Side-chain substitutions in a minibinder against a YbjN domain protein

The target was a YbjN domain-containing protein from Corynebacterium.

Target sequence: MATETPETTETFTPLSFERATKAFDELGWQYDANEKTQTLQTGFSGIGMQVKFLAPNVIVATTVAVDAVKADRFEKLMAWARDYNLNNAYPSVSAFQDKENDLAALGVAYTMPGYWDYTEEQFRAHLTSAIDGVVNTCLAFLETFAPDVHQQVTQAQQQA

Starting binder sequence: MTLEERVKKLMFKYGIFFVPSGGKFSEKSRKMAIAIFRFMFANFDVTEEDRELIYYLIEKLKNQ

This is the structural model for those sequences.
């Protein structure tokens, strides 16, 4: 006996900043929005990050700086980032250095390409995977380069 | 809002997540924050309003 199910409508729409804020609202995720810059500022598992709409793409990204990692750690950071990119499909990582100001930092980014449209389910799944990837990468970096900060972040996460 | 919170919020506005070690905003952390702000001047289109705020925060950081 055939059971008639409701026809599911797969509506494909372009990426937009409003889709990101809507997804955050529907998932109950906290954020600060800046409509002028098309950017959400948020945090997961103690890791701060941004979700930005830079037409046509949605970018999940952060640049992580710790006071223990200065310019002289750049070669180690660059080697770590290279190995990370070779062994992981996403997110992309970059090592930054500013010798004049004696700092080095890790950039972590994933770009959801907007050259085609997404259903709501595709968007939520992709956004969630992007966020998870950024979180896990930042934690791996902290574990290697600032283990006291890693411990603090993971302990705060367990208490929450 | 504490000085630490103001500093971190402004950096985060430009996509920089700064994490002080040790759970306290130490002298080392304050020096790194100043370094990050100078990096921001060199590498970002910092708005006039934010530039004025950064100058103010750098002076506060130096006087801690």
């Amino acid at each position: 006996m055939a059971t008639e199910t409701p026809e599911t409508t797969e509506t494909f729409t372009p990426l937009s900043f409003e889709r990101a804020t809507k997804a955050f609202d529907e998932l109950g995720w906290q954020y600060d929005a800046n409509e002028k810059t098309q950017t959400l500022q948020t945090g997961f598992s103690g890791i701060g990050m941004q979700v930005k709409f830079l037409a046509p793409n949605v970018i999940v990204a952060t640049t992580v700086a710790v006071d223990a990692v200065k310019a002289d750690r750049f070669e180690k950071l660059m080697a770590w980032a290279r190995d990370y990119n070779l062994n992981n499909a996403y997110p992309s990582v970059s090592a930054f250095q500013d010798k004049e100001n004696d700092l080095a930092a890790l950039g972590v980014a994933y770009t959801m390409p907007g050259y085609w449209d997404y259903t709501e389910e595709q968007f939520r799944a992709h956004l969630t995977s992007a966020i998870d990837g950024v979180v896990n990468t930042c934690l791996a970096f902290l574990e290697t380069f600032a283990p006291d900060v890693h411990q603090q972040v993971t302990q705060a996460q367990q208490q929450a | 809002m504490t000085l630490e919170e103001r500093v971190k919020k402004l950096m985060f506005k430009y996509g920089i997540f700064f994490v002080p070690s040790g759970g306290k905003f130490s002298e080392k952390s304050r020096k790194m924050a100043i370094a990050i702000f100078r990096f921001m001047f060199a590498n970002f289109d910092v708005t006039e309003e934010d530039r004025e705020l950064i100058y103010y925060l750098i002076e506060k950081l130096k006087n801690q």

All structures and outcomes described here were predicted by computer, and none was checked by experiment.

The first variant combined M32R and A35Y in the binder's second helix. M32 had rested against the target's D67, K70 and L103, and A35 against its N101. Should this pair be adopted, the prediction ran, the target would be held far more weakly. No reliable bound arrangement emerged, and the starting design remained the baseline. Arginine may have placed its charge too near the target's K70, or tyrosine may have overfilled the space alanine had occupied.

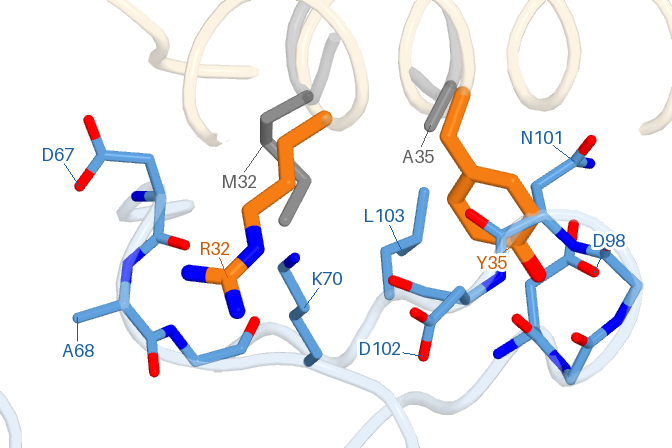
M32R and A35Y overlaid on the earlier design's pose near target D67, K70, N101 and L103, with old side chains gray, new ones orange and target residues blue. Each close-up shows one of several predicted models, with close polar atoms joined by dashes; the text follows the consensus of the predictions, so the two can differ.

F18V changed a residue of the binder's strand that had lain against the target's A65 and D67. Predicted affinity worsened greatly, and the model could not place the variant with confidence. Since this substitution was made alone, the loss belonged to position 18. Valine generally suits a strand, so the likelier problem was that its short, branched side chain could not replace the broad phenyl ring.

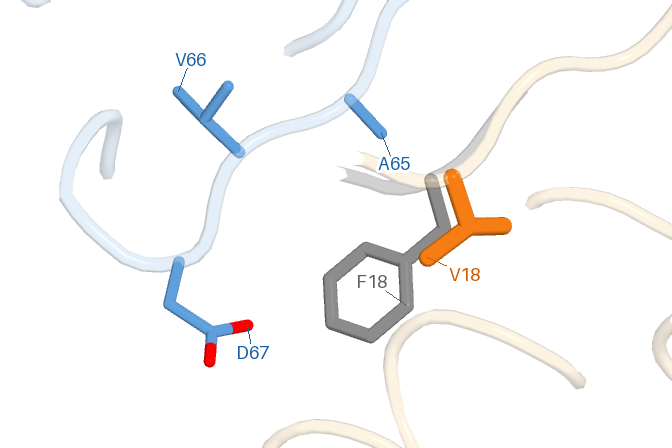
F18V beside target A65, V66 and D67.

A42K altered a position in the second helix where alanine had made no lasting contact with the target. Scoring suggested better binding, and the variant became the baseline. The lysine formed salt bridges with the target's D98 and E100. Elsewhere, binder F17 gained contact with target V64, and binder S21 a hydrogen bond to target D148. A long, positive side chain had apparently reached an acidic patch that alanine could not use.

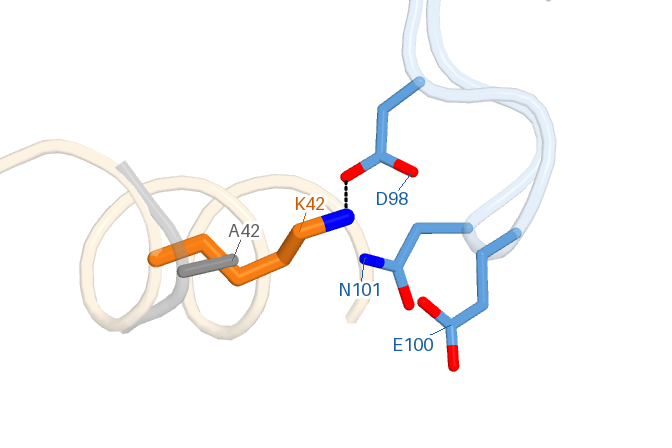
A42K with target D98, E100 and N101.

Next came F12I, F17M and A35T together. In the first helix, F12 had leaned on the target's Q41, G48 and M49 while hydrogen bonding through its backbone to Q41 and Q50. F17 had covered target I47, G48 and V64 and paired its backbone with T63 and A65, and A35 had touched target N101. With these substitutions, the target was expected to be held far more weakly, and no dependable complex was found. Glycine leaves a surface open to flat rings, so removing both aromatics beside target G48 was a plausible cause, though the threonine could also have contributed.

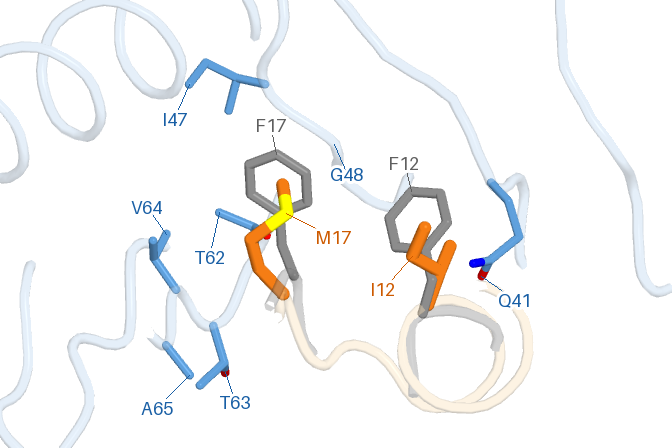
F12I and F17M overlaid on the earlier design's pose, with target Q41, I47, G48 and T62 to A65.

Another variant carried Y14V, F17Y and F18I. Y14 had only grazed the target's Q50, F17 had lain over its I47, G48 and V64, and F18 had contacted its A65. Computed affinity fell steeply, and the binder's placement was uncertain. Isoleucine, like valine, branches close to the backbone, so F18I was a natural suspect after F18V. The result could not, however, judge any of the three separately.

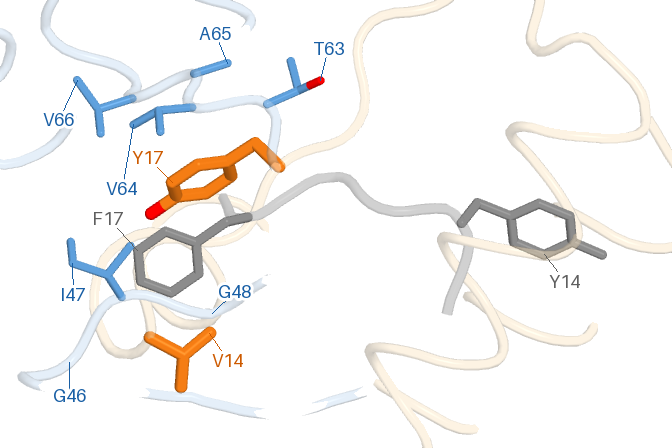
Y14V and F17Y, with target G46 to G48 and T63 to V66.

I36H replaced an isoleucine of the second helix that had nestled against the target's L103. The calculation suggested much poorer binding and gave no trustworthy docked structure. Isoleucine against leucine is a simple hydrophobic contact. Histidine has a different shape and polar nitrogens that are costly to bury without partners, which probably made it a poor fit.

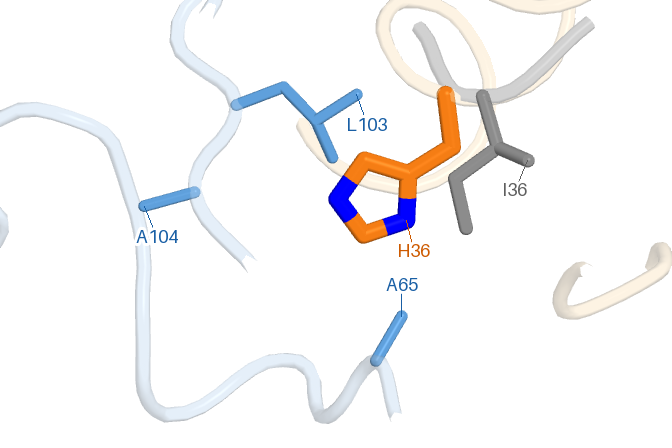
I36H overlaid on the earlier design's pose, near target A65, L103 and A104.

F12Y, S26A and K42S were then tried together. F12 had contacted the target's Q41, G48 and M49, the loop residue S26 had brushed its D67, and K42 had formed salt bridges with its D98 and E100. Were these adopted, the modelled hold on the target would be far weaker. Y12 touched target Q41, T42 and G48 and hydrogen bonded to the T42 backbone, but lost the M49 contact and the backbone bonds to Q41 and Q50. Neither A26 nor S42 engaged the target steadily, and binder R38 parted from target N101. The new hydrogen bond evidently did not make up for these losses.

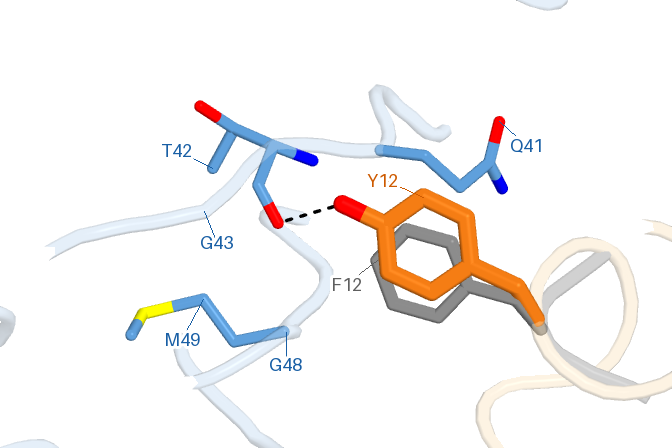
F12Y with target Q41 to G43, G48 and M49.

The following variant joined F12W, F18L and S29T. F12 had sat against the target's Q41, G48 and M49, F18 had touched its A65, and S29, in the second helix, had hydrogen bonded to its D67. Predicted affinity worsened. T29 kept the bond to D67, but L18 scarcely reached A65, and W12 lay on target T42 and G48 without the backbone bonds to Q41 and Q50. The binder's V19 and S21 gained bonds to target D67, while its S21 and G22 lost those to target D148 and Q152. Both larger rings tried at position 12 had thus coincided with lost backbone bonds, hinting that phenylalanine was the size that fitted.

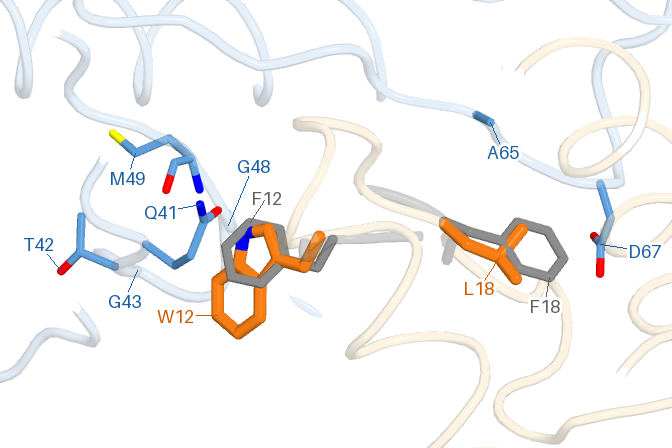
F12W and F18L, with target Q41, T42, G48, M49, A65 and D67.

S21Q came paired with I36V. In the loop after the binder's strand, S21 had hydrogen bonded to the target's D148 and, through its backbone, to D67, while I36 had contacted target L103. Scoring pointed to much poorer binding. Q21 retained only the backbone bond, V36 made just glancing contact with target A65 and L103, and binder M32 lost touch with target K70. Glutamine may have been too long for the serine's bond and valine too short to fill the isoleucine's place, although their shares were unknown.

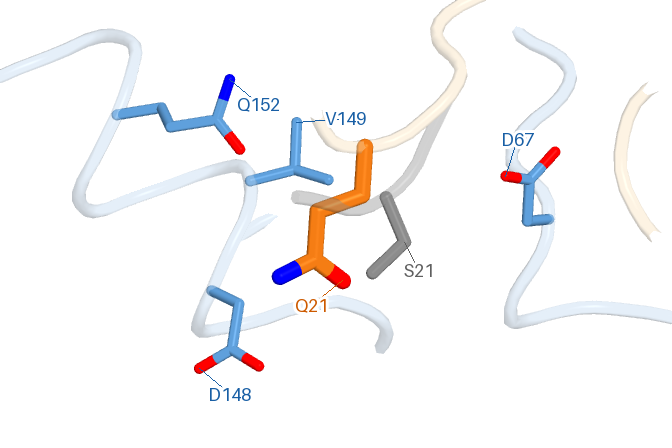
S21Q with target D67, D148, V149 and Q152.

K8L and R38K changed one residue in each of the first two helices. K8 had had no regular contact with the target, and R38 had rested on its N101. With this pair, the target was predicted to be held more tightly, and both were carried into the new baseline. L8 still stood clear of the target and K38 still touched N101. Binder F18 added contacts with target V66 and D67, while binder M32 lost target K70. The contacts did not clearly explain the gain, and neither substitution could claim it alone.

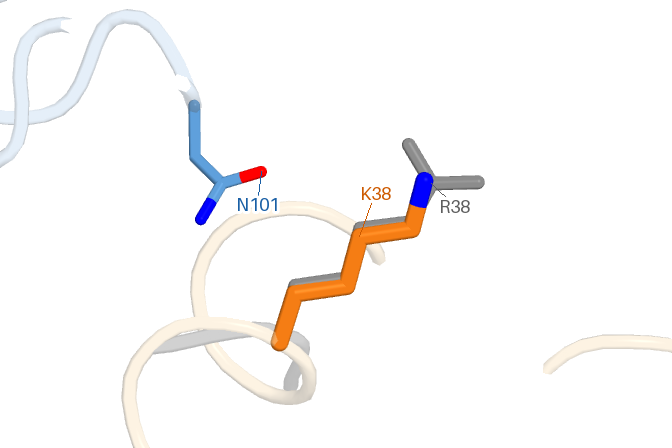
R38K beside target N101.

F17I, S21D and K42R formed the next variant. F17 had covered the target's I47, G48 and V64, S21 had bonded to its D67 and D148, and K42 had paired with its D98 and E100. Modelled affinity dropped sharply, and no convincing binding mode was obtained. Isoleucine removed the ring at position 17, and aspartate brought a negative charge between acidic target residues. Either seemed a likelier cause than K42R, which preserved the positive charge.

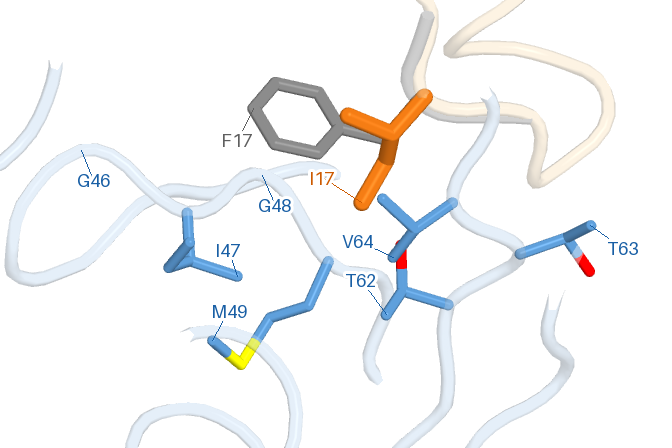
F17I overlaid on the earlier design's pose, with target G46 to M49 and T62 to V64.

F41L changed a residue of the second helix that had made no persistent contact with the target. The calculation suggested essentially unchanged binding, so the baseline was kept. L41 also stayed off the target, and binder M32 merely traded contact with target V66 for K70. Away from the interface, one hydrophobic side chain could apparently stand in for another.

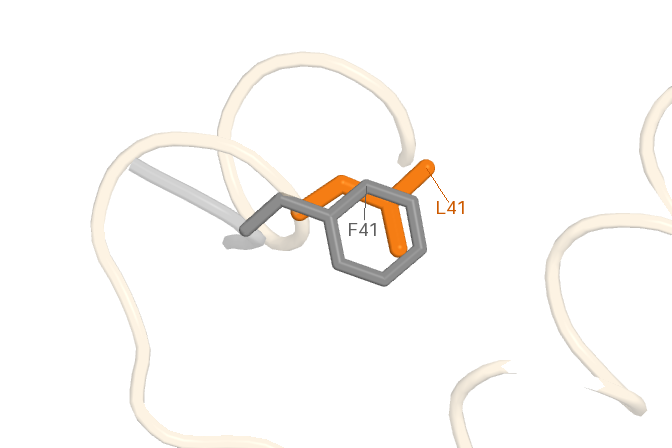
F41L, with no target residue close enough to be drawn.

F17Y, V19I and K28E were introduced together. In the strand, F17 had lain on the target's I47, G48 and V64, and V19 had touched its V149. In the second helix, K28 had rested against target D67 and K70. Should these be adopted, the model indicated, the target would be held more tightly, and all three entered the baseline. Y17 lay over target G46, I47 and G48 and hydrogen bonded to the G46 backbone. I19 reached target L142 as well as V149, and both strand residues kept their backbone pairing. E28 formed a salt bridge with target K70, where like charges had been neighbors. Each change made chemical sense, but none was isolated. Tyrosine's presence here suggested that the earlier loss with F17Y had owed more to Y14V or F18I.

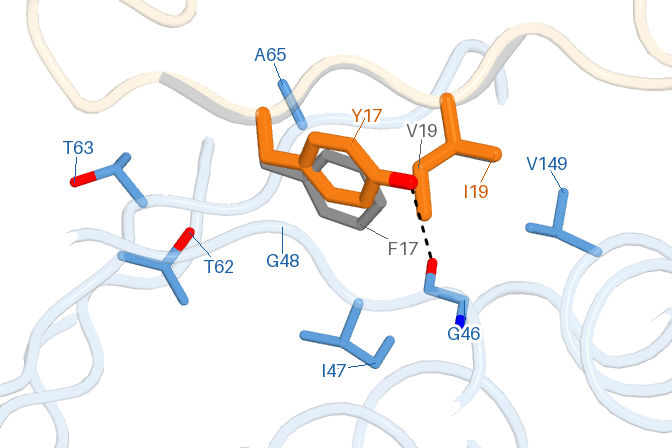
F17Y and V19I, with target G46 to G48, T63, A65 and V149.

K42R was then tested by itself. The lysine had leaned on the target's D98 and formed salt bridges with D98 and E100. Predicted affinity was roughly maintained, and the baseline kept lysine. R42 bridged only to D98. Positive charge therefore seemed to matter more here than the exact set of salt bridges.

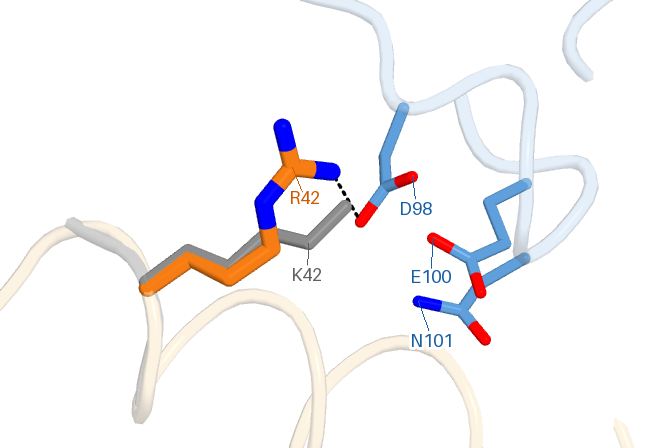
K42R with target D98, E100 and N101.

G15A added a methyl group in the loop before the binder's strand, where glycine had made a backbone hydrogen bond with the backbone of the target's T63. Scoring suggested poorer binding. A15 kept that bond and touched target Q50, but binder F12 lost its backbone bond to Q50. The methyl may have crowded the glutamine or strained a turn that glycine adopted easily, so the added contact brought no net benefit.

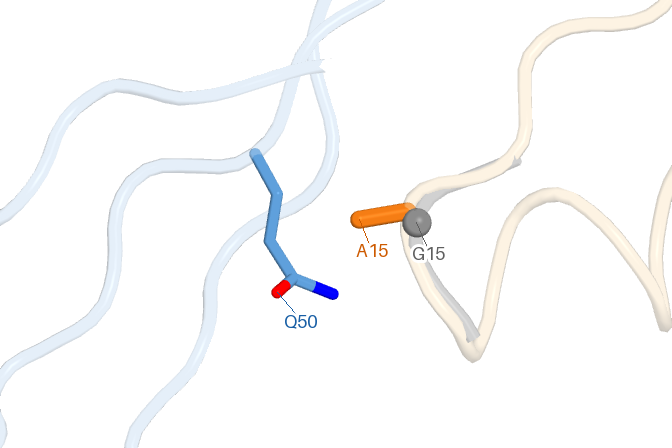
G15A beside target Q50.

E28L, A35N and F39E all fell in the second helix. E28 had formed a salt bridge with the target's K70, A35 had touched its N101, and F39 had lain against its D98 and L103. With these in place, the target was expected to be held far more weakly, and the complex could not be modelled reliably. Leucine could form no salt bridge, asparagine is a poor helix former, and glutamate replaced a hydrophobic ring with a negative charge beside target D98. Any of these could have contributed.

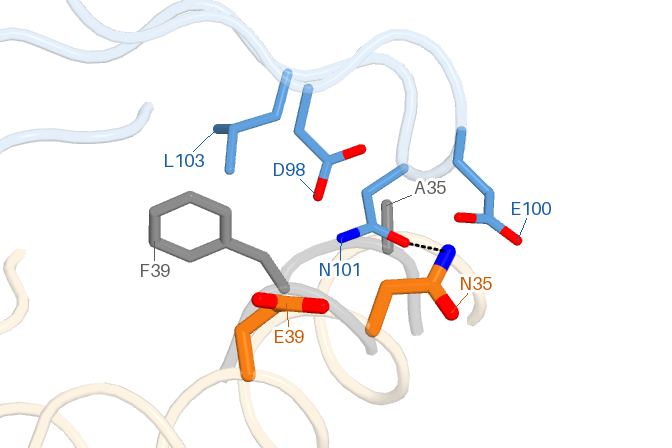
A35N and F39E, with target D98, E100, N101 and L103.

The best design overall carried K8L, F17Y, V19I, K28E, R38K and A42K. It was predicted to bind far better than the starting design, with a confidently modelled interface.

Final binder sequence: MTLEERVLKLMFKYGIYFIPSGGKFSEESRKMAIAIFKFMFKNFDVTEEDRELIYYLIEKLKNQ

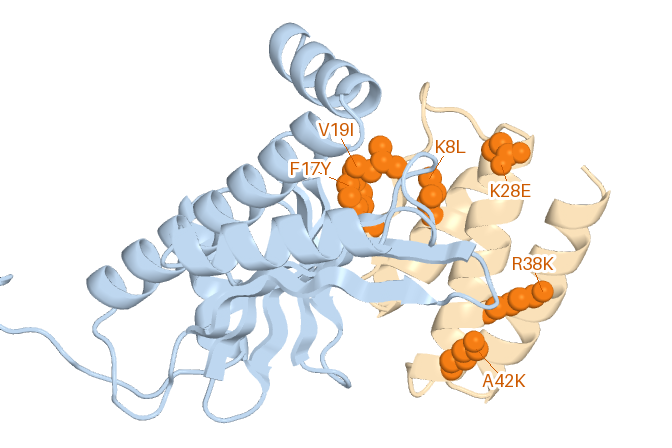
The final complex, with the target pale blue, the binder pale orange and side chains that differ from the start as orange spheres.

The predictions favored a binder whose backbone at positions 15, 17 and 19 paired with the target's strand at T63 and A65. Around that pairing they favored phenylalanine at 12 and an aromatic ring at 17 near target G48, glycine at 15, phenylalanine at 18, and an aliphatic side chain at 19 facing target L142 and V149. Serines at 21 and 29 supplied hydrogen bonds to target D148 and D67. Along the second helix, the preferred pattern was an acid at 28 opposite target K70, methionine at 32, a small residue at 35, hydrophobic I36 and F39 against target L103, and a positive charge at 42 beside target D98 and E100.

The clearest substitutions to avoid, each predicted to weaken binding on its own, were F18V, I36H and G15A. Combined variants also argued, less firmly, against removing the ring at 12 or 17, enlarging residue 12 or 35, and placing an acid at 21 or 39, next to the target's own negative charges.